# Tuning a nanobody against the protease inhibitor Inh

How can one binder satisfy a surface that is greasy, polar and charged at once? On the protease inhibitor Inh from Wenxinia, the site combines strands bearing valines and leucines, glycines that leave the backbone exposed, and loops rich in arginine. A nanobody (VHH) has to cover the nonpolar parts while replacing the hydrogen bonds that the polar parts make with water.

Target sequence, possibly a single domain of the protein: MNPLRAALALGLLAGPAAAEDLPWLGNWGGLDCRDPVRLGSAAVSGPSGRCDVAGIVPLGGSGATALRLDCGGAALDVVLLYDRTGDRLWLWDGPGNRRPRILWRCEAE

Starting nanobody: QVQLVESGGGLVQAGDSLRVSCAGSGFTFSTYSMGWFRQAPGKEREFVASITSDGRANYADSVRGRFTISRDNAESMMYLQMNSLKPEDTAVYYCAASTNPYPIFGFEDSFDYWGQGTQVTVSS

Predicted starting complex, target first:
């Protein structure tokens, strides 16, 4: 058995992961999708900045997720809650109990 | 009491430059992220530019390369230098301040304090 073929088979068995574990990935915006928020597993961005994702922390039974961001060396946490029924996203960007922004999925075009 | 006061708006011709200013008072200016938003008649308010407390600037794509945001923490001032102005830049320009050190998404709700706005009109 060629060990390189075994390694490739293990890679094929792992396959590309379905986005279902991270359903919040993608572009999100208001109804007209101007200046969308782009959420990736390695980076997030919007019209006013871009940060690397340093950690993705599920927040138990609530279905919410905390993203730990590295914004040019500064740490920032955001919280997001994905609503599978409506394909909508609630996003909190910063400390305190600020109101969430409700976002709709945008096409990547 | 936190106050933000814009100034420097006016009527200019397409291709001209204009600088608008924002004076902050009632808070420790140097610890806040600051931003400029604008609202044209009949449109939603939109992000223009932001600057972190340590001076890192970000711009909406529509103004990148033409507008420059800056701040003077010692004087509690923020500025927006607007070059190569277009009629599409006509709007009321608002100064905003945020306790969020990196309000990267450009949401209005990420900014806690707002000025009254200054009108910029660019004629063709």
């Amino acid at each position: 058995m060629n060990p390189l073929r075994a390694a490739l088979a293990l890679g094929l068995l792992a396959g590309p992961a379905a986005a279902e574990d991270l359903p919040w990935l993608g572009n999100w915006g208001g109804l007209d999708c101007r200046d969308p928020v782009r959420l990736g597993s390695a980076a997030v961005s919007g019209p006013s900045g871009r940060c690397d994702v340093a950690g993705i922390v599920p927040l138990g039974g609530s279905g919410a997720t905390a993203l730990r961001l590295d914004c040019g060396g500064a740490a920032l946490d955001v919280v997001l809650l994905y609503d599978r029924t409506g394909d909508r996203l609630w996003l909190w960007d910063g400390p305190g109990n600020r109101r969430p922004r409700i976002l709709w999925r945008c096409e990547a075009e | 009491q936190v106050q933000l006061v814009e100034s420097g708006g006016g009527l200019v011709q397409a291709g001209d430059s204009l600088r608008v200013s924002c004076a902050g008072s009632g808070f420790t200016f140097s610890t806040y992220s600051m931003g400029w938003f604008r609202q044209a008649p009949g449109k939603e308010r939109e992000f223009v530019a932001s600057i972190t407390s340590d001076g890192r600037a970000n711009y909406a794509d529509s103004v990148r390369g033409r507008f420059t945001i800056s701040r003077d923490n010692a004087e509690s001032m923020m500025y927006l230098q607007m070059n190569s102005l277009k009629p599409e830049d006509t709007a009321v320009y608002y100064c905003a301040a945020s306790t969020n050190p990196y309000p990267i998404f450009g949401f209005e709700d990420s900014f806690d304090y707002w000025g009254q706005g200054t009108q910029v009109t660019v004629s063709s």

All structures and binding effects here come from computation, and none has been checked by experiment. Numbering runs sequentially along each chain rather than following an antibody scheme. Each variant makes one substitution in the parent, the best nanobody up to that point, and is compared with it.

## Y102->E

Y102->E, in CDR3, is expected to hurt binding. The parent's tyrosine rests against target C71, whereas the glutamate variant cannot be placed reliably on the target. A carboxylate is probably a poor replacement for a ring beside a nonpolar sulfur.

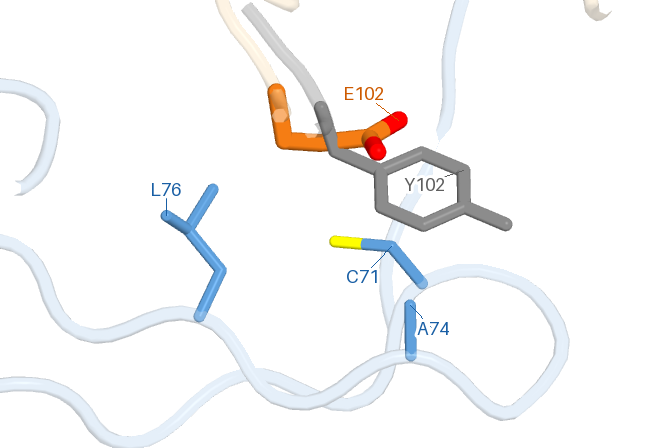
Y102->E near target C71, A74 and L76, with the old side chain gray, the new one orange and the target's residues blue. Dashes in these pictures mark polar contacts in a single prediction; the text follows the consensus of the predictions, so the two can differ.

## F105->I

F105->I, also in CDR3, is likewise expected to hurt. The phenylalanine nestles among target V37, L39, V44, S45, L91 and D93; with isoleucine, the binding geometry becomes uncertain. Both side chains are hydrophobic, so the ring's size and flat shape may matter.

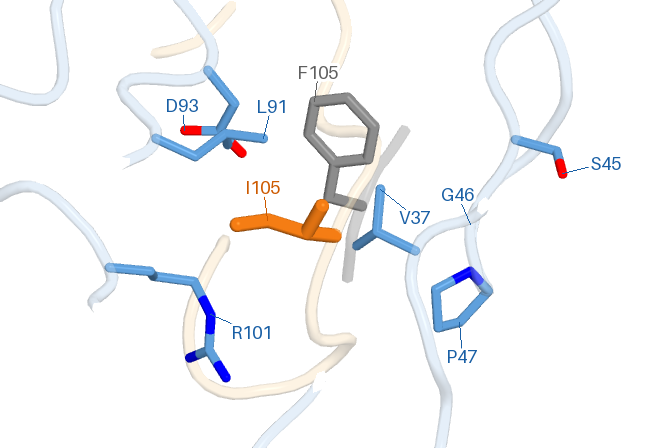
F105->I beside target V37, S45, L91 and D93.

## I104->S

At the neighboring position, I104->S is expected to hurt. The isoleucine lies against target G49 and C51, and its backbone hydrogen-bonds to that of target S48 and G49. The serine variant finds no dependable placement. Serine could offer the same backbone bonds, which suggests that the nonpolar side chain contributes too.

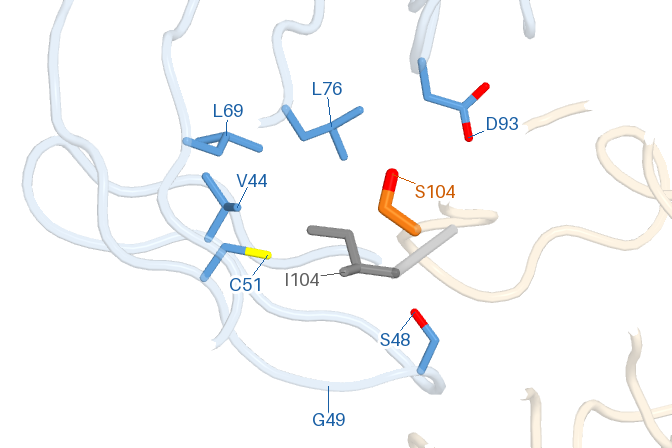
I104->S with target S48, G49 and C51.

## S98->T

The CDR3 substitution S98->T is expected to help, and it enters the parent. Neither residue touches the target consistently. Elsewhere, binder R56 stops leaning on target G72, and binder G106 loses its backbone hydrogen bond to target S48. These contacts do not explain the gain, though threonine's branched side chain might steady the loop.

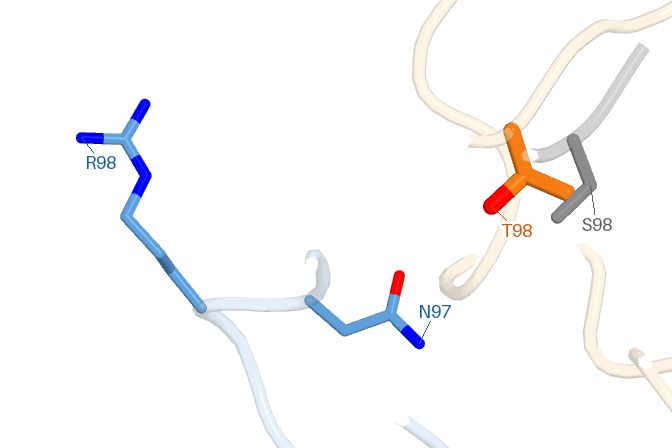
S98->T near target N97 and R98.

## N58->R

In CDR2, N58->R is expected to hurt. The asparagine sits against target S48, but the model cannot settle on an arrangement with arginine. This long, charged side chain may be hard to accommodate where a compact amide fits.

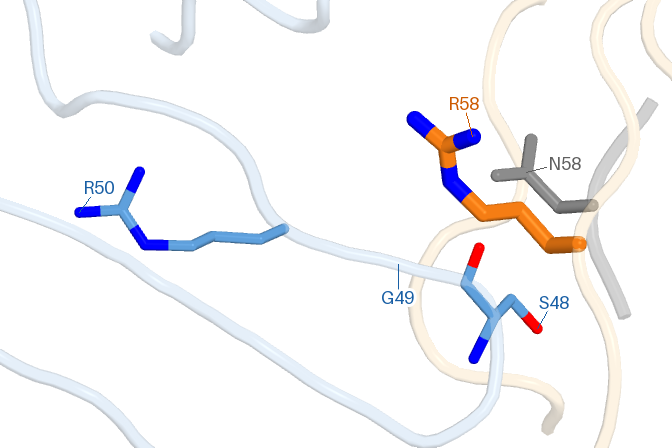
N58->R alongside target S48, G49 and R50.

## F105->N

F105->N is expected to hurt badly. In this parent, the ring contacts target V37, S45, L91 and D93, and replacing it leaves the complex poorly defined. Asparagine gives up both bulk and hydrophobicity, so it would presumably leave the valine and leucine without a suitable partner.

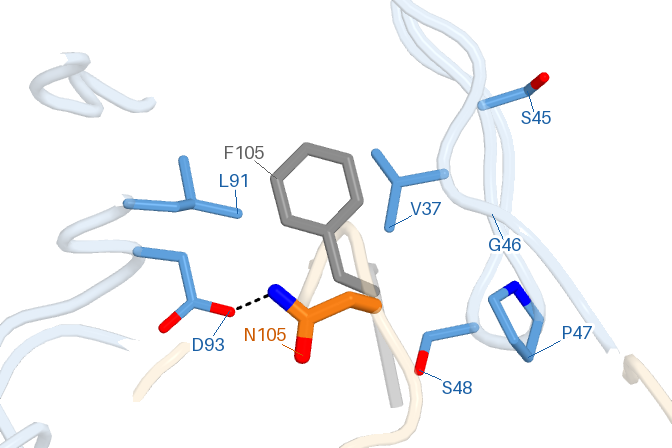
F105->N among target V37, S45, L91 and D93.

## I104->S with T98 present

Repeated in the parent carrying T98, I104->S is expected to hurt severely. Here the isoleucine touches target G49, R50 and C51 and shares a backbone hydrogen bond with target S48. Serine again yields no trustworthy complex, reinforcing the inference that this spot needs nonpolar bulk.

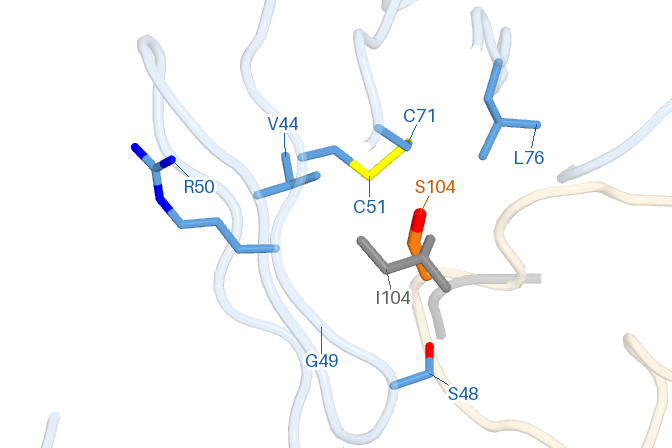
I104->S next to target S48, G49, R50 and C51.

## I104->V

I104->V is expected to help and is carried forward. Valine keeps the contacts with target G49, R50 and C51, and its backbone pairs with target G49 as well as S48. Being one carbon smaller but still branched and nonpolar, it may let the two backbones approach more comfortably.

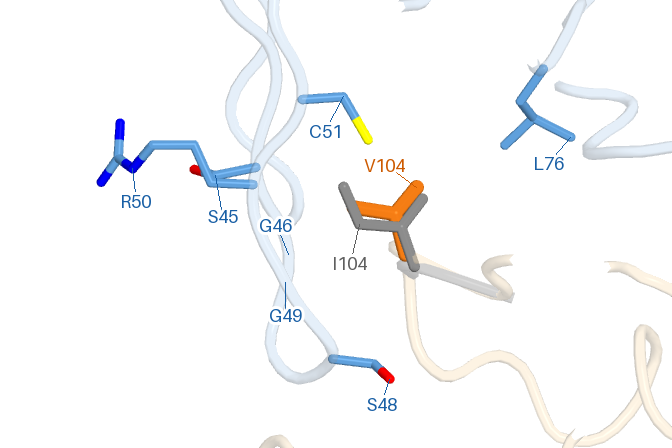
I104->V against target S48, G49, R50 and C51.

## S110->Y

Further along CDR3, S110->Y is expected to hurt a great deal. The serine donates a hydrogen bond to target D93, while the tyrosine variant has no convincing docking geometry. Tyrosine also carries a hydroxyl, but holds it much farther out, on a ring that probably crowds the site.

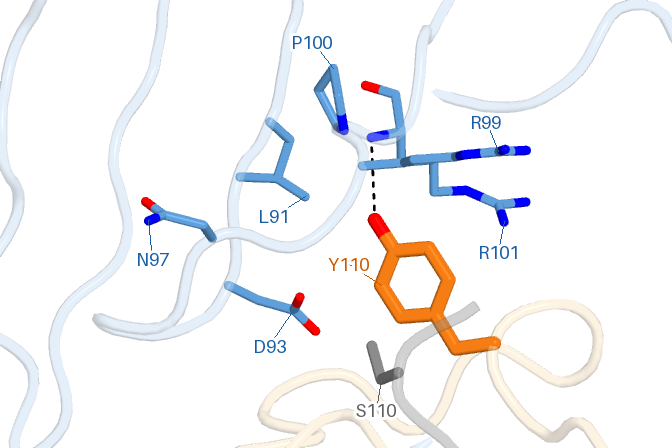
S110->Y near target L91, D93, R99 and R101.

## N58->F

N58->F is expected to hurt. In the current parent, the asparagine touches target S48 and hydrogen-bonds to its backbone. With phenylalanine, the nanobody shifts, and the new ring meets target L76, as do binder Y102 and V104.

V104 also gains a backbone hydrogen bond to target S48. However, binder E46 loses a salt bridge to target R34, binder S50 its hydrogen bond to target S48, and Y102 its contact with target C71. The new contacts apparently do not repay those losses.

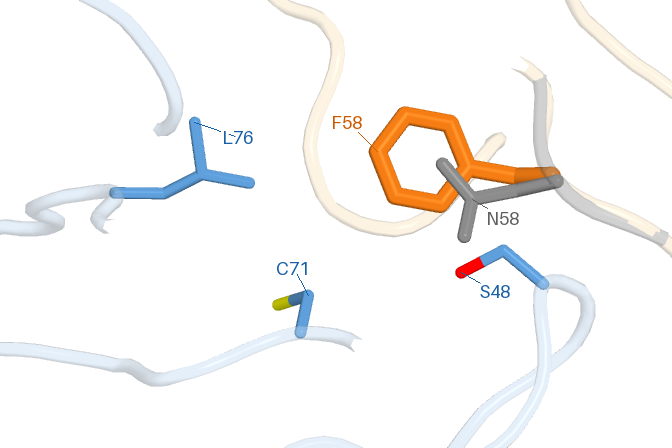
N58->F with target S48, C71 and L76, the old binder being laid onto the new pose.

## N58->Y

Tyrosine fares similarly: N58->Y is expected to hurt. The ring lies along target S48 and G49, and binder G106 regains its backbone hydrogen bond to S48, but the asparagine's own bond is gone. All three replacements at this position are larger than asparagine, suggesting that a short polar group suits it better.

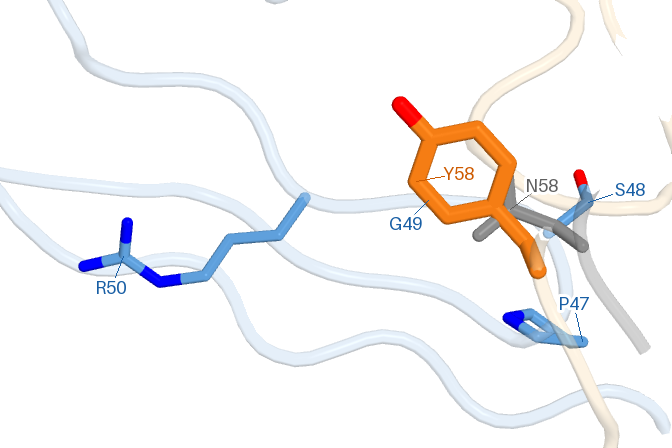
N58->Y beside target P47, S48 and G49.

## D109->E

Lengthening a CDR3 acid with D109->E is expected to help, so E109 joins the parent. Aspartate already forms a salt bridge with target R101. Glutamate preserves it and also lies against the arginine, so the extra methylene plausibly adds contact without sacrificing the charge pair.

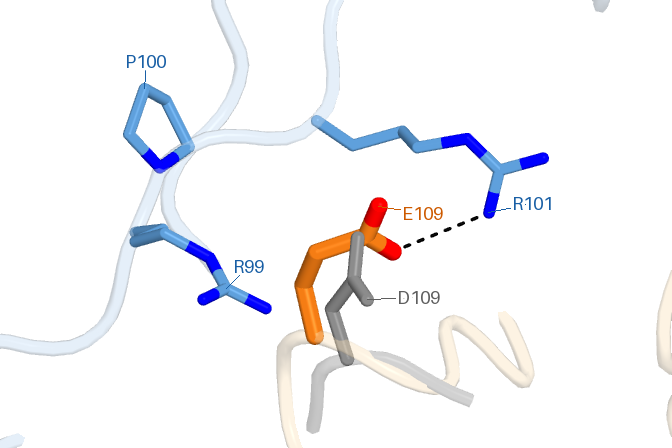
D109->E facing target R99, P100 and R101.

## R56->I

R56->I, in CDR2, is expected to help and is retained. In this parent, the arginine touches target G72 and hydrogen-bonds to its backbone. Isoleucine makes no persistent contact, but binder P101 now reaches target A74. The benefit may be indirect, and the arginine's hydrogen bond appears dispensable.

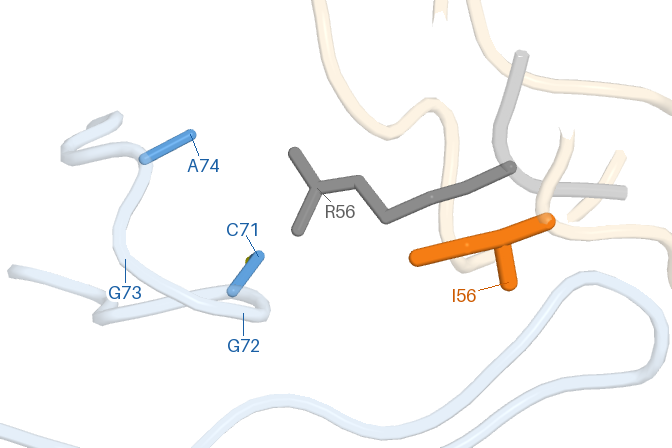
R56->I near target C71, G72, G73 and A74.

## V104->L

V104->L is expected to hurt substantially. Like valine, leucine touches target S45, G49, R50 and C51, but the backbone bond to G49 disappears while that to S48 remains. Binder N100 loses its hydrogen bond to target D93, and binder P101 and Y102 lose contact with target A74 and G49, respectively. The larger side chain seems to disturb the seating of the surrounding loop.

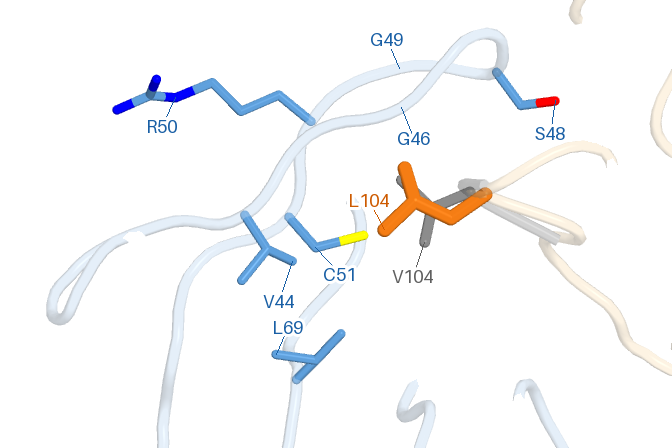
V104->L with target S48, G49, R50 and C51.

## V104->I

Restoring the original residue with V104->I is expected to hurt sharply. Isoleucine keeps the backbone bonds to target S48 and G49 and still touches G49 and C51, but trades target S45 and R50 for V44. Binder F105 also loses touch with target L39. Since the backbone pairing survives, the cost probably lies in how the extra carbon fits.

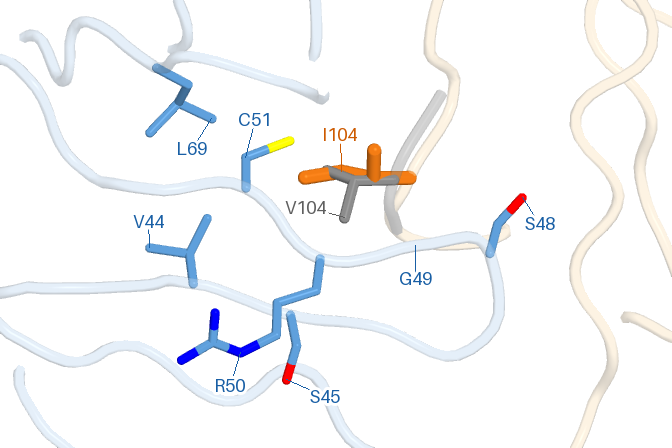
V104->I amid target V44, S45, G49, R50 and C51.

## D112->S

D112->S, near the end of CDR3, is expected to hurt. The aspartate forms a salt bridge with target R98, whereas serine has no lasting partner. Binder F107 gains contact with target D93, but binder N100 loses its hydrogen bond there, and binder K43 comes close to the similarly charged target R34. Losing the charge pair is the simplest explanation, though these other changes may contribute.

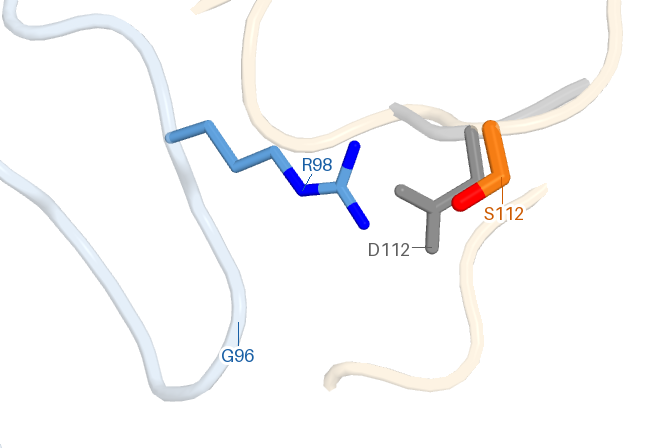
D112->S near target G96 and R98.

## The resulting nanobody

The best design combines R56->I, S98->T, I104->V and D109->E. It is predicted to bind far better than the starting nanobody, and its interface is modeled with confidence.

Final sequence: QVQLVESGGGLVQAGDSLRVSCAGSGFTFSTYSMGWFRQAPGKEREFVASITSDGIANYADSVRGRFTISRDNAESMMYLQMNSLKPEDTAVYYCAATTNPYPVFGFEESFDYWGQGTQVTVSS

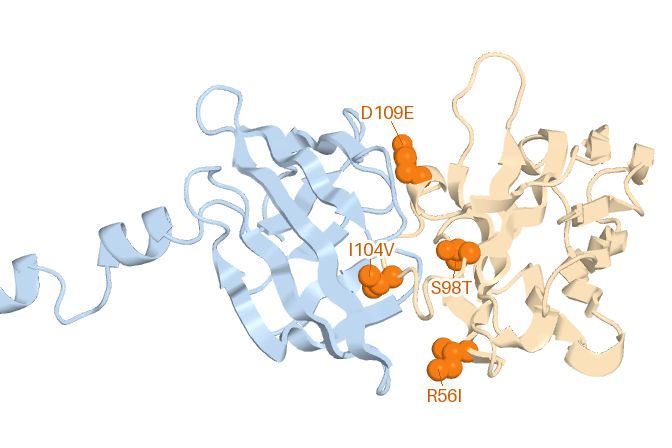
The whole final complex, with the target pale blue, the binder pale orange and the side chains that differ from the start as orange spheres.

## What this target asks of a binder

The predictions favor a nonpolar CDR3 center with closely matched shapes. Binder F105 supplies a ring for the patch around target V37, L39 and L91, and binder Y102 supplies another beside target C51 and C71. Binder F107 extends the coverage to target L103, although no variant probes it. At binder position 104, valine appears to offer enough bulk to meet target C51 while leaving the backbone well placed against target S48 and G49.

Around that center, the models favor short polar side chains: binder N58 at target S48 and binder S110 at target D93. Acids suit the target's arginines, with binder E109 reaching R101 and binder D112 reaching R98. Binder I56 and T98 are also preferred, despite making no consistent contact.

The predictions argue against glutamate at binder position 102, smaller side chains at 105, anything tested that is larger or more polar than valine at 104, bulky residues at 58 or 110, and removing the charge at 112.